A methionine sits in a surface loop of this target, a Dabb family protein from Clostridia, offering a greasy side chain close to a helical glutamate and a stretch of β-strand. The binder facing this site is a nanobody, numbered here sequentially along its chain and not by an antibody scheme. All structures and binding effects below are computed, not measured, and may be mistaken.

Target sequence: MVKHIILWKLKEEYNTDEVKNGIKEGLEGLMGNIPGLLEISVQTEKLESSTADVMLYSVFEDEAALRGYAVHPSHVEVANSKVRPFTESRYCMDFSE

Starting nanobody: EVQLVESGGGVVQPGGSLRLSCVASRIDSESSSFAWYRQTPGNQRDWLATIGRNGKIYYADSVKGRFTVSRDNAKNTVYLQMNSLRPEDTALYYCRDLLRGYWGQGTLVTVSS

Structure prediction before any mutation:
Amino acid sequence: MVKHIILWKLKEEYNTDEVKNGIKEGLEGLMGNIPGLLEISVQTEKLESSTADVMLYSVFEDEAALRGYAVHPSHVEVANSKVRPFTESRYCMDFSE
Amino acid sequence: EVQLVESGGGVVQPGGSLRLSCVASRIDSESSSFAWYRQTPGNQRDWLATIGRNGKIYYADSVKGRFTVSRDNAKNTVYLQMNSLRPEDTALYYCRDLLRGYWGQGTLVTVSS
């Protein structure tokens, strides 16, 4: 079982509820359509102490499922339309459980 | 170590219903997300549903509308309500915690006339 966690900082001009909700709905909407994706959650609400703006938490069956997700057309469409235009920085941590 | 115990399996006729339970120990059920799987002989375990810690619930297309997942955190238990059962639903059913990836032992469901 593999966990895929991303922290994003949004570009200042795009740090809006509309952009955050677009990321959340787009990524969470992949559930059931990606082989080996077991759970996906996007956190958009944060405490003032946070240095990031949006977090992805996702769980995959294995590393092969994570690799398949990375190139899956549905994920690539969401990443290119909902995420990359609006994000300033990205930090990713992948680990096995 | 975390322990998951499934129960509620049995023999039912097509169109029948069963409710499966998964009792968690040494983990608070509210601290984890859980998934239900099933396995037929000679095949991999198939994902059926996830009940998220955030309250979100997801279903595989094959069971959507027939199966319902719920949890009772006071009892440390996750449920799978199975309705409109079909012969192809015959399988060994597993729950899995998605925090640490532990499996239960499984409970057998047989749908036959």

At the start, the binder's Trp47 and Tyr58 lie against that methionine, Met31. CDR2 hydrogen-bonds to the target strand running from Leu38 to Gln43, and its Lys56 forms a salt bridge with target Glu28. CDR3 meets the target's Met1, Lys3, Leu38 and Glu61. This sequence is the first working design, and each new design is made from the current working design and compared with it.

## Design 1: positions 50, 58 and 96

The binder mutations are threonine 50 to alanine, tyrosine 58 to alanine and arginine 96 to proline. Thr50 hydrogen-bonds to the backbone of target Leu38, Tyr58 rests on Met31, and Arg96 lies along Met1 while pairing with Glu61. Introduce all three and what you get is a large predicted decline in binding. No reliable complex emerges. A hydroxyl, a ring and a charge vanish together, so we cannot tell which loss matters most.

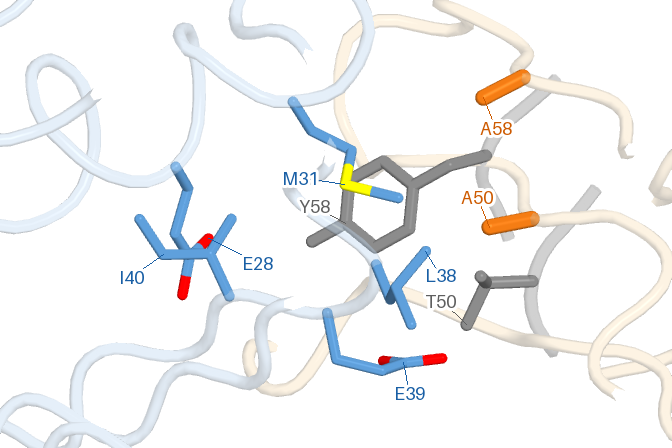
Threonine 50 and tyrosine 58 to alanine near target Glu28, Met31 and Leu38, with old side chains gray, new ones orange and target residues blue. Only one of the repeated predictions is pictured each time, with dashes for its possible hydrogen bonds; only those that persist from model to model count as bonds in the text.

## Design 2: position 54

Next is asparagine 54 to leucine in CDR2, where the amide hydrogen-bonds to target Ser41. Predicted affinity following this mutation turns out much lower, and the binder has no well-defined placement. Leucine cannot make that hydrogen bond, which this version of the loop may depend on.

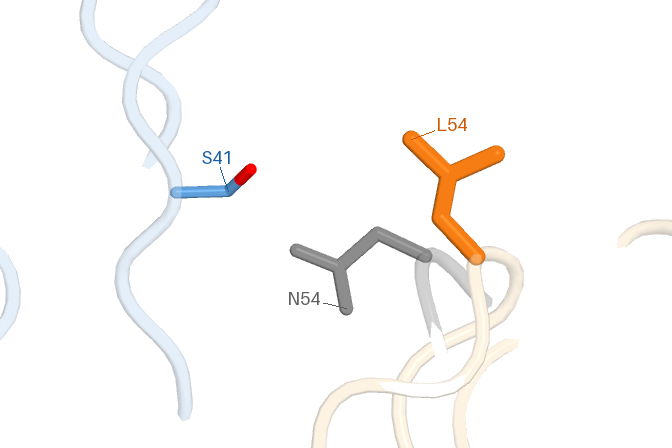
Asparagine 54 to leucine beside target Ser41.

## Design 3: position 101

Glycine 101 to proline alters a CDR3 residue that only grazes target Met1. The computed effect is strongly unfavorable for binding, leaving no trustworthy pose. So slight a contact hardly explains this. Proline restricts the backbone far more than glycine does and may distort the loop.

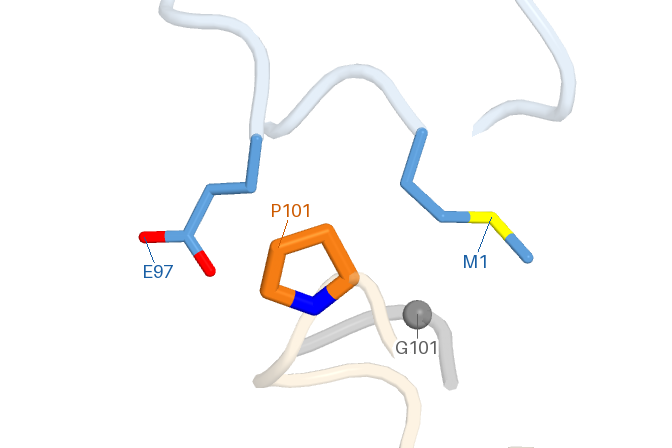
Glycine 101 to proline near target Met1 and Glu97.

## Design 4: position 52

Glycine 52 to asparagine adds a side chain where CDR2 just brushes target Glu39. With this mutation, the binder is expected to bind about as tightly as before. Asn52 settles against Glu39, so there seems to be room for it, but the contact brings no clear gain. The starting sequence remains the working design.

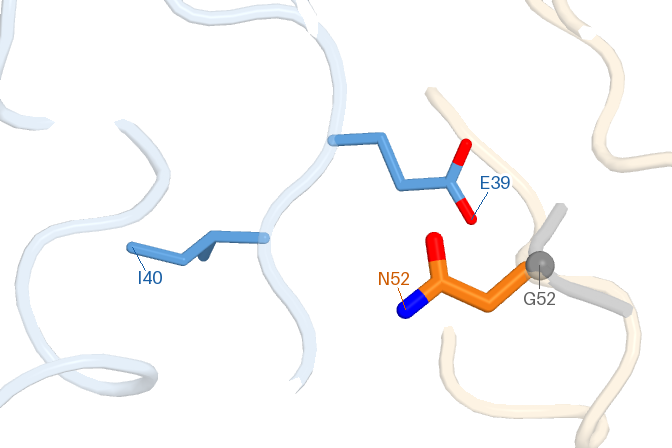
Glycine 52 to asparagine beside target Glu39 and Ile40.

## Design 5: positions 58 and 96

Tyrosine 58 to tryptophan enlarges the ring on target Met31, and arginine 96 to asparagine shortens the residue that reaches Met1 and Glu61. If both are introduced, binding is predicted to weaken sharply. The complex is too uncertain to inspect. Asparagine cannot form the salt bridge and tryptophan may be too bulky, and either could be responsible.

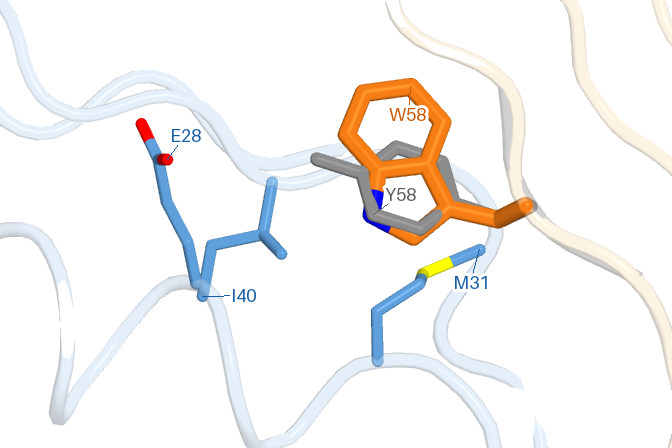
Tyrosine 58 to tryptophan, laid onto the earlier pose, near target Glu28, Met31 and Ile40.

## Design 6: positions 50, 53 and 100

This design combines threonine 50 to methionine, arginine 53 to lysine and arginine 100 to lysine. Thr50 bonds to the target's Leu38 backbone, Arg53 skims Glu39, and Arg100 skims Met1 and Glu97. Introduce the set and you get a steep drop in predicted binding, with no dependable pose. The lysines preserve charge, which makes the lost threonine hydroxyl a natural suspect, though it is not tested alone.

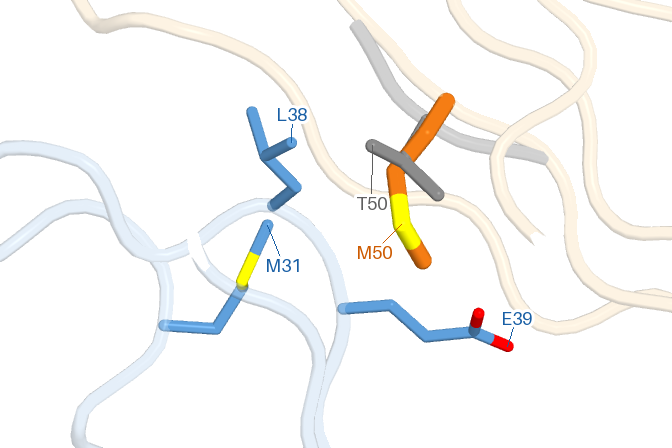
Threonine 50 to methionine, laid onto the earlier pose, near target Met31, Leu38 and Glu39.

## Design 7: position 98

Leucine 98 to phenylalanine changes a CDR3 residue that sits against target Leu38 and makes a backbone hydrogen bond to Lys3. Modelled affinity after this mutation turns out far lower, and the binder finds no convincing position. Both side chains are hydrophobic, so shape is the likely problem: a rigid ring may not fit where branched leucine does.

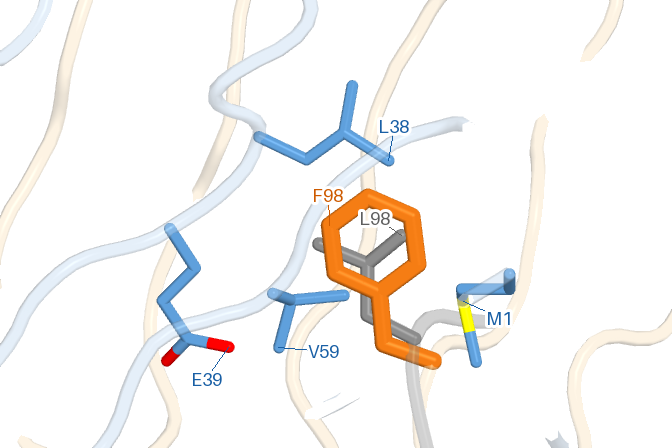
Leucine 98 to phenylalanine, laid onto the earlier pose, among target Met1, Leu38, Glu39 and Val59.

## Design 8: positions 33 and 98

Serine 33 to tyrosine replaces CDR1's hydrogen-bond partner for target Glu39, and leucine 98 to valine shortens the side chain on target Leu38. The predicted effect on binding is heavily unfavorable, again without a credible complex. Tyrosine may crowd the strand, or valine may fall short of the surface leucine reaches.

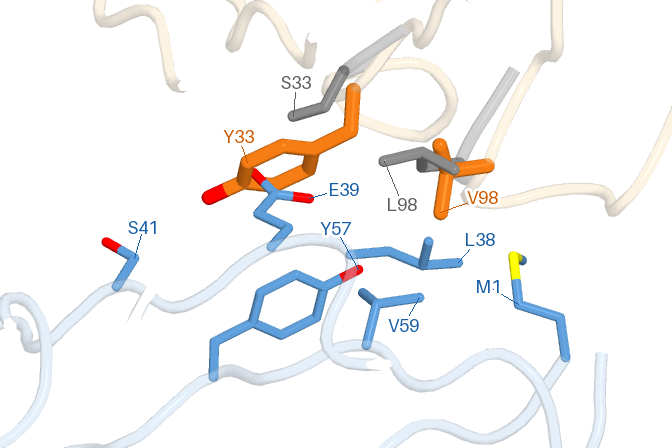
Leucine 98 to valine and serine 33 to tyrosine, laid onto the earlier pose, near target Leu38, Glu39 and Tyr57.

## Design 9: position 99

Leucine 99 to tryptophan changes a CDR3 residue whose backbone hydrogen-bonds to target Lys3. With tryptophan, the binder is expected to bind more tightly, and this becomes the working design. The backbone bond persists and no new steady contact appears, so the contacts do not explain the gain. The broad ring may simply cover more of the nearby surface.

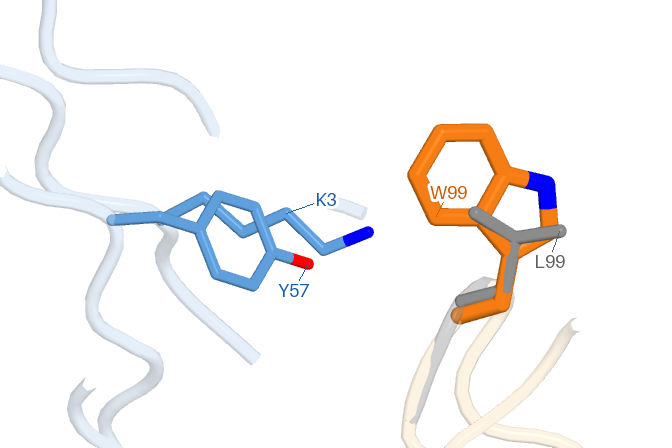
Leucine 99 to tryptophan near target Lys3 and Tyr57.

## Design 10: positions 50, 96 and 97

The binder takes threonine 50 to isoleucine, arginine 96 to lysine and aspartate 97 to phenylalanine. Thr50 holds the target's Leu38 backbone, Arg96 engages Met1 and Glu61, and Asp97 lightly touches Met1. If these are introduced, binding is predicted to become much weaker. No pose can be trusted. Keeping a positive charge at 96 is not enough here, though the missing hydroxyl or the new ring could equally be at fault.

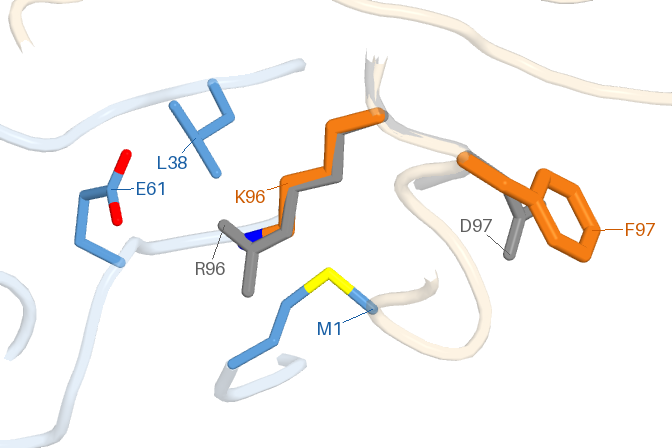
Arginine 96 to lysine and aspartate 97 to phenylalanine, laid onto the earlier pose, near target Met1, Leu38 and Glu61.

## Design 11: positions 33, 52 and 58

Here the mutations are serine 33 to glycine, glycine 52 to asparagine and tyrosine 58 to phenylalanine. Ser33 hydrogen-bonds to target Glu39, Gly52 grazes it, and Tyr58 covers Met31. Introduce them together and what you get is a large improvement in predicted binding. All three pass into the working design.

Gly33 keeps only a faint contact with Glu39, while Asn52 lies against that residue and hydrogen-bonds to the backbone of target Ile40. Phe58 now contacts Glu28 as well as Met31. The binder's Arg53 gains a backbone hydrogen bond to Glu39, Thr50 reaches Met31, Trp47 trades Leu38 for Gly32, and Tyr37 lets go of Glu61.

CDR2 appears to seat more snugly along the strand. Since Asn52 alone was neutral, it may need the room left by Gly33 or the lost hydroxyl at 58, but the credit belongs to the combination.

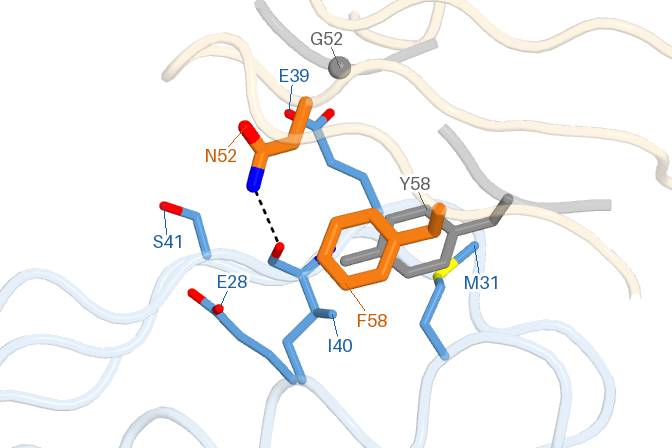
Tyrosine 58 to phenylalanine and glycine 52 to asparagine near target Glu28, Met31, Glu39 and Ile40.

## Design 12: positions 29 and 54

Serine 29 to valine changes a CDR1 residue with no steady target contact, and asparagine 54 to leucine again removes the hydrogen bond to target Ser41. Predicted affinity following the pair turns out higher, and both join the working design.

Val29 still makes no steady contact. Leu54 lies across Ser41 and Gln43, while the binder's Asn52 now touches Ser41 and Arg53 hydrogen-bonds to it. The same leucine fared very badly in design 2. Plausibly the loop is now anchored well enough for a neighbor to take over the polar role, although an indirect contribution from Val29 cannot be excluded.

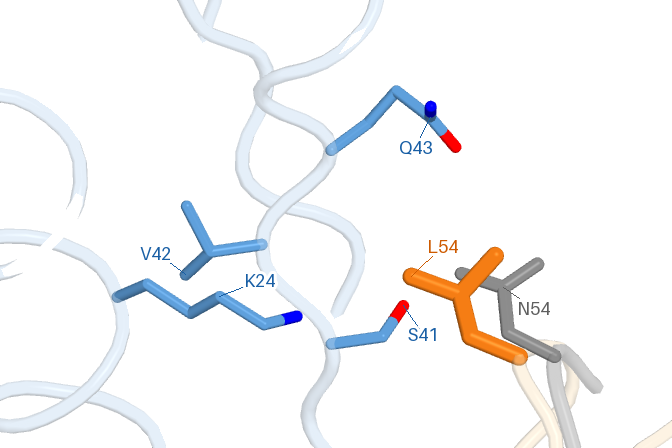
Asparagine 54 to leucine near target Lys24, Ser41, Val42 and Gln43.

## Design 13: positions 53 and 96

This design makes arginine 53 to tyrosine and arginine 96 to glutamate. Arg53 bonds to target Glu39 and Ser41 and leans on Tyr57, while Arg96 holds Met1 and Glu61. The computed effect is very unfavorable for binding. The binder adopts a different pose, with Tyr53 against target Val71 and Pro73 and Glu96 just reaching Arg84. In the old pose Glu96 would face the like charge of Glu61, which, along with losing Arg53, probably helps displace it.

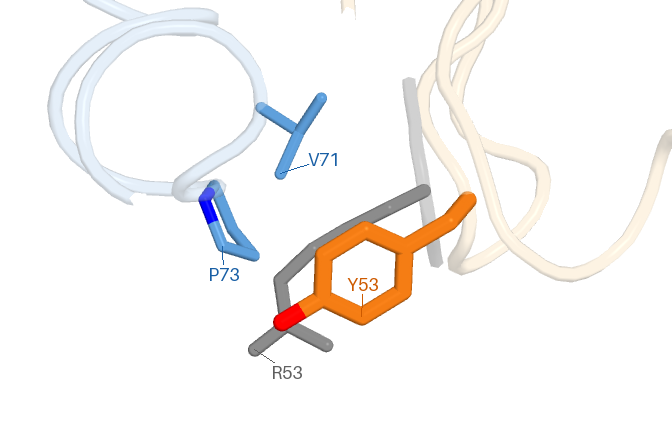
Arginine 53 to tyrosine near target Val71 and Pro73, with the old binder laid onto the new pose.

## Design 14: positions 33 and 54

Glycine 33 to arginine adds a long side chain at a glancing contact with target Glu39, and leucine 54 to phenylalanine puts a ring where leucine meets Ser41 and Gln43. With both, the binder is expected to bind far less tightly, and its placement is unresolved. Arginine near a glutamate looks attractive, but it may have no room. The ring could also contribute.

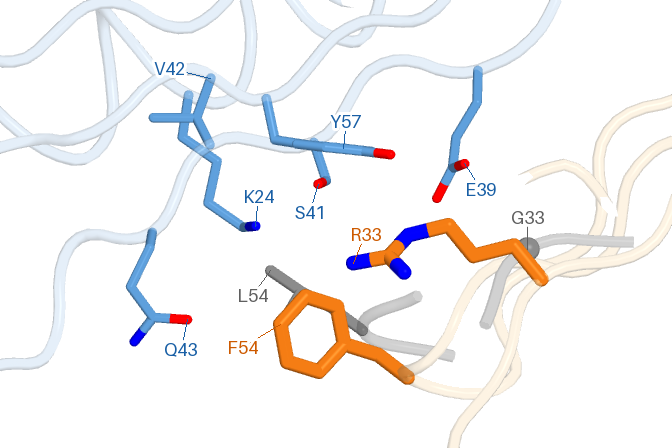
Leucine 54 to phenylalanine and glycine 33 to arginine near target Glu39, Ser41 and Gln43.

## Design 15: positions 54 and 58

The mutations are leucine 54 to glutamate and phenylalanine 58 to tyrosine. Leu54 covers target Ser41 and Gln43, and Phe58 covers Glu28 and Met31. If both are introduced, binding is predicted to weaken.

Glu54 forms a salt bridge with target Lys24 and a hydrogen bond with Ser41, but it also sits near the negative Glu28. Tyr58 retains only Met31. The binder's Tyr37 regains its bond to Glu61, while Arg53 loses its bond to Ser41 and Arg96 leaves Met1. Repulsion and lost packing seem to outweigh the new polar contacts.

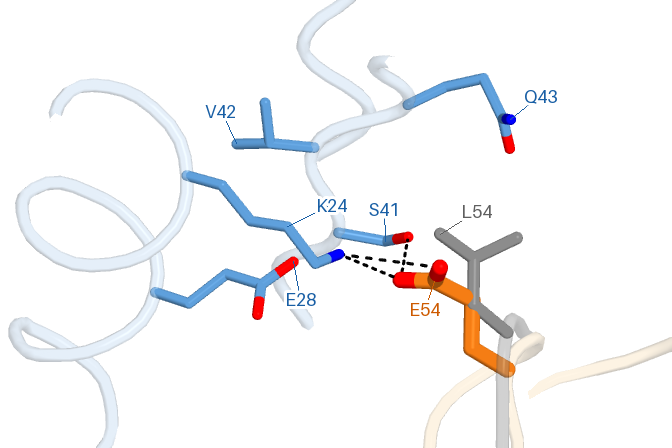
Leucine 54 to glutamate among target Lys24, Glu28, Ser41 and Gln43.

## Design 16: position 58

Phenylalanine 58 to leucine swaps the ring lying on target Glu28 and Met31 for a branched chain. Introduce it and you get a large decline in predicted binding, with no reliable complex. Because this mutation stands alone, it suggests that hydrophobicity is insufficient here. Methionine often associates with aromatic faces, and this patch seems to want one.

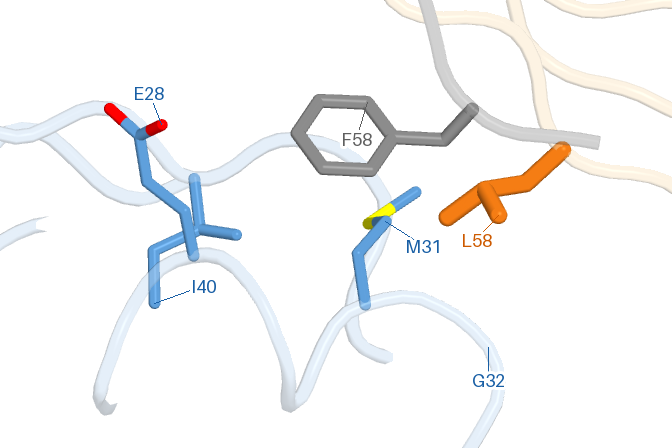
Phenylalanine 58 to leucine near target Glu28, Met31, Gly32 and Ile40.

## Design 17: position 101

Glycine 101 to proline returns in the current working design, where the glycine still only grazes target Met1. Predicted affinity turns out lower. This time a pose holds, with Pro101 brushing target Met1 and Glu97. The penalty is milder than in design 3, perhaps because the rest of the interface better tolerates a strained loop.

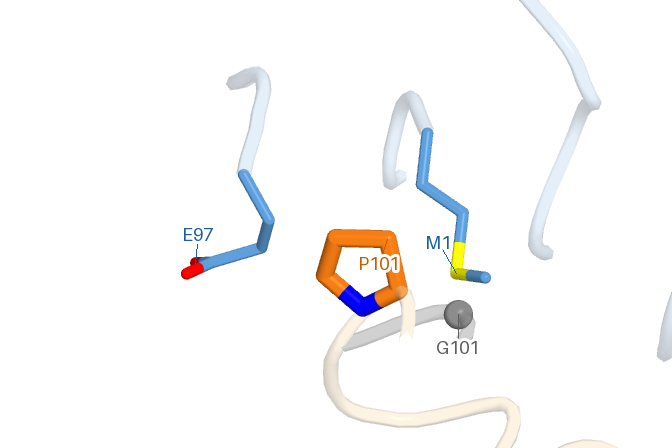
Glycine 101 to proline beside target Met1 and Glu97.

## Design 18: positions 54 and 99

Leucine 54 to tyrosine comes with tryptophan 99 to tyrosine. Leu54 spans target Ser41 and Gln43, and Trp99 by now rests on Lys3 and Tyr57 in addition to its backbone bond. The modelled effect is unfavorable for binding.

Tyr99 keeps the backbone bond but gives up that packing, instead touching and hydrogen-bonding to target Glu97. Tyr54 contacts only Ser41, and the binder's Asn52 and Arg53 lose their contact and bond with that serine. Phe58 picks up target Ile40, yet the gains apparently do not repay the losses.

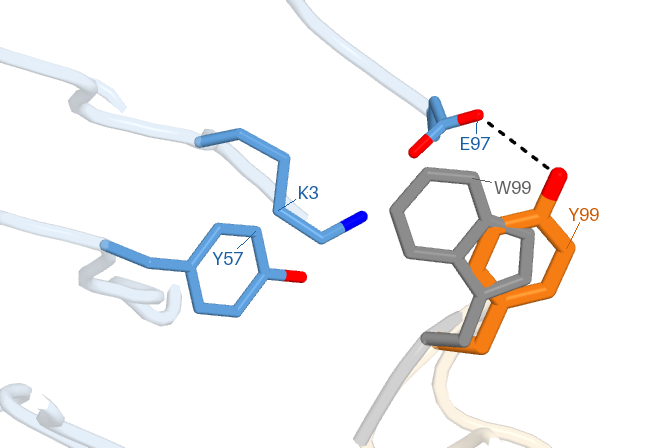
Tryptophan 99 to tyrosine near target Lys3, Tyr57 and Glu97.

## Design 19: positions 54, 58 and 97

The binder receives leucine 54 to phenylalanine, phenylalanine 58 to glutamate and aspartate 97 to glutamate. The old residues contact target Ser41 and Gln43, Glu28 and Met31, and (faintly) Met1, respectively. With these mutations, the binder is expected to bind much less tightly, and no clear pose remains. Glu58 removes the ring and would bring a negative charge toward Glu28, a likely cost, though the other mutations may add to it.

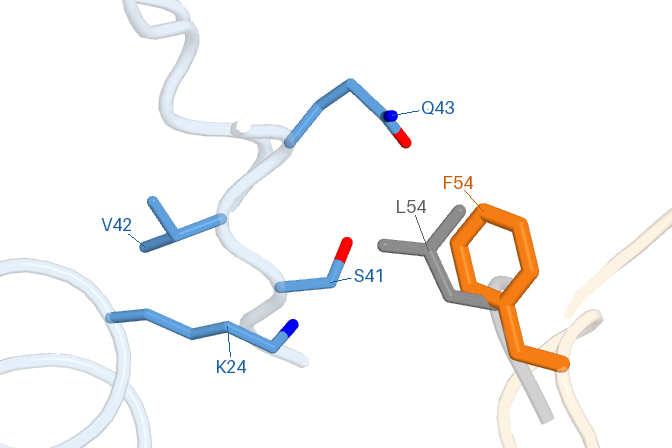
Leucine 54 to phenylalanine near target Lys24, Ser41, Val42 and Gln43.

## What the target wants

The best overall is design 12, which carries Val29, Gly33, Asn52, Leu54, Phe58 and Trp99. It is predicted to bind far better than the starting nanobody, with a confidently modelled interface.

Final nanobody: EVQLVESGGGVVQPGGSLRLSCVASRIDVESSGFAWYRQTPGNQRDWLATINRLGKIFYADSVKGRFTVSRDNAKNTVYLQMNSLRPEDTALYYCRDLWRGYWGQGTLVTVSS

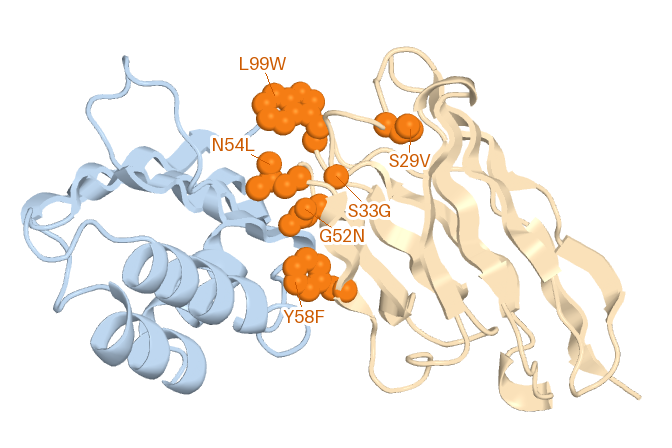
The final complex, with the target pale blue, the binder pale orange and side chains that differ from the start as orange spheres.

The predictions favor an aromatic cover for target Met31, with Phe58 supported by Trp47 and Thr50, and Lys56 pairing with Glu28 alongside. Along the target strand they favor polar CDR2 contacts: Thr50 to the Leu38 backbone, Asn52 to the Ile40 backbone, and Arg53 to Glu39 and Ser41. Leucine at binder position 54 suits Ser41 and Gln43, but only in the remodelled setting that includes Gly33, Asn52 and Phe58. In CDR3 they favor Arg96 against Met1 and Glu61, Leu98 against Leu38, and a broad Trp99 over Lys3 and Tyr57.

The clearest things to avoid in the binder are leucine at 58, phenylalanine at 98 and proline at 101, each predicted to weaken binding on its own. The predictions also disfavor bulk at 33, rings at 54, acidic residues near target Glu28 or Glu61, and replacing Thr50 or Arg96, although that evidence comes only from combined mutations.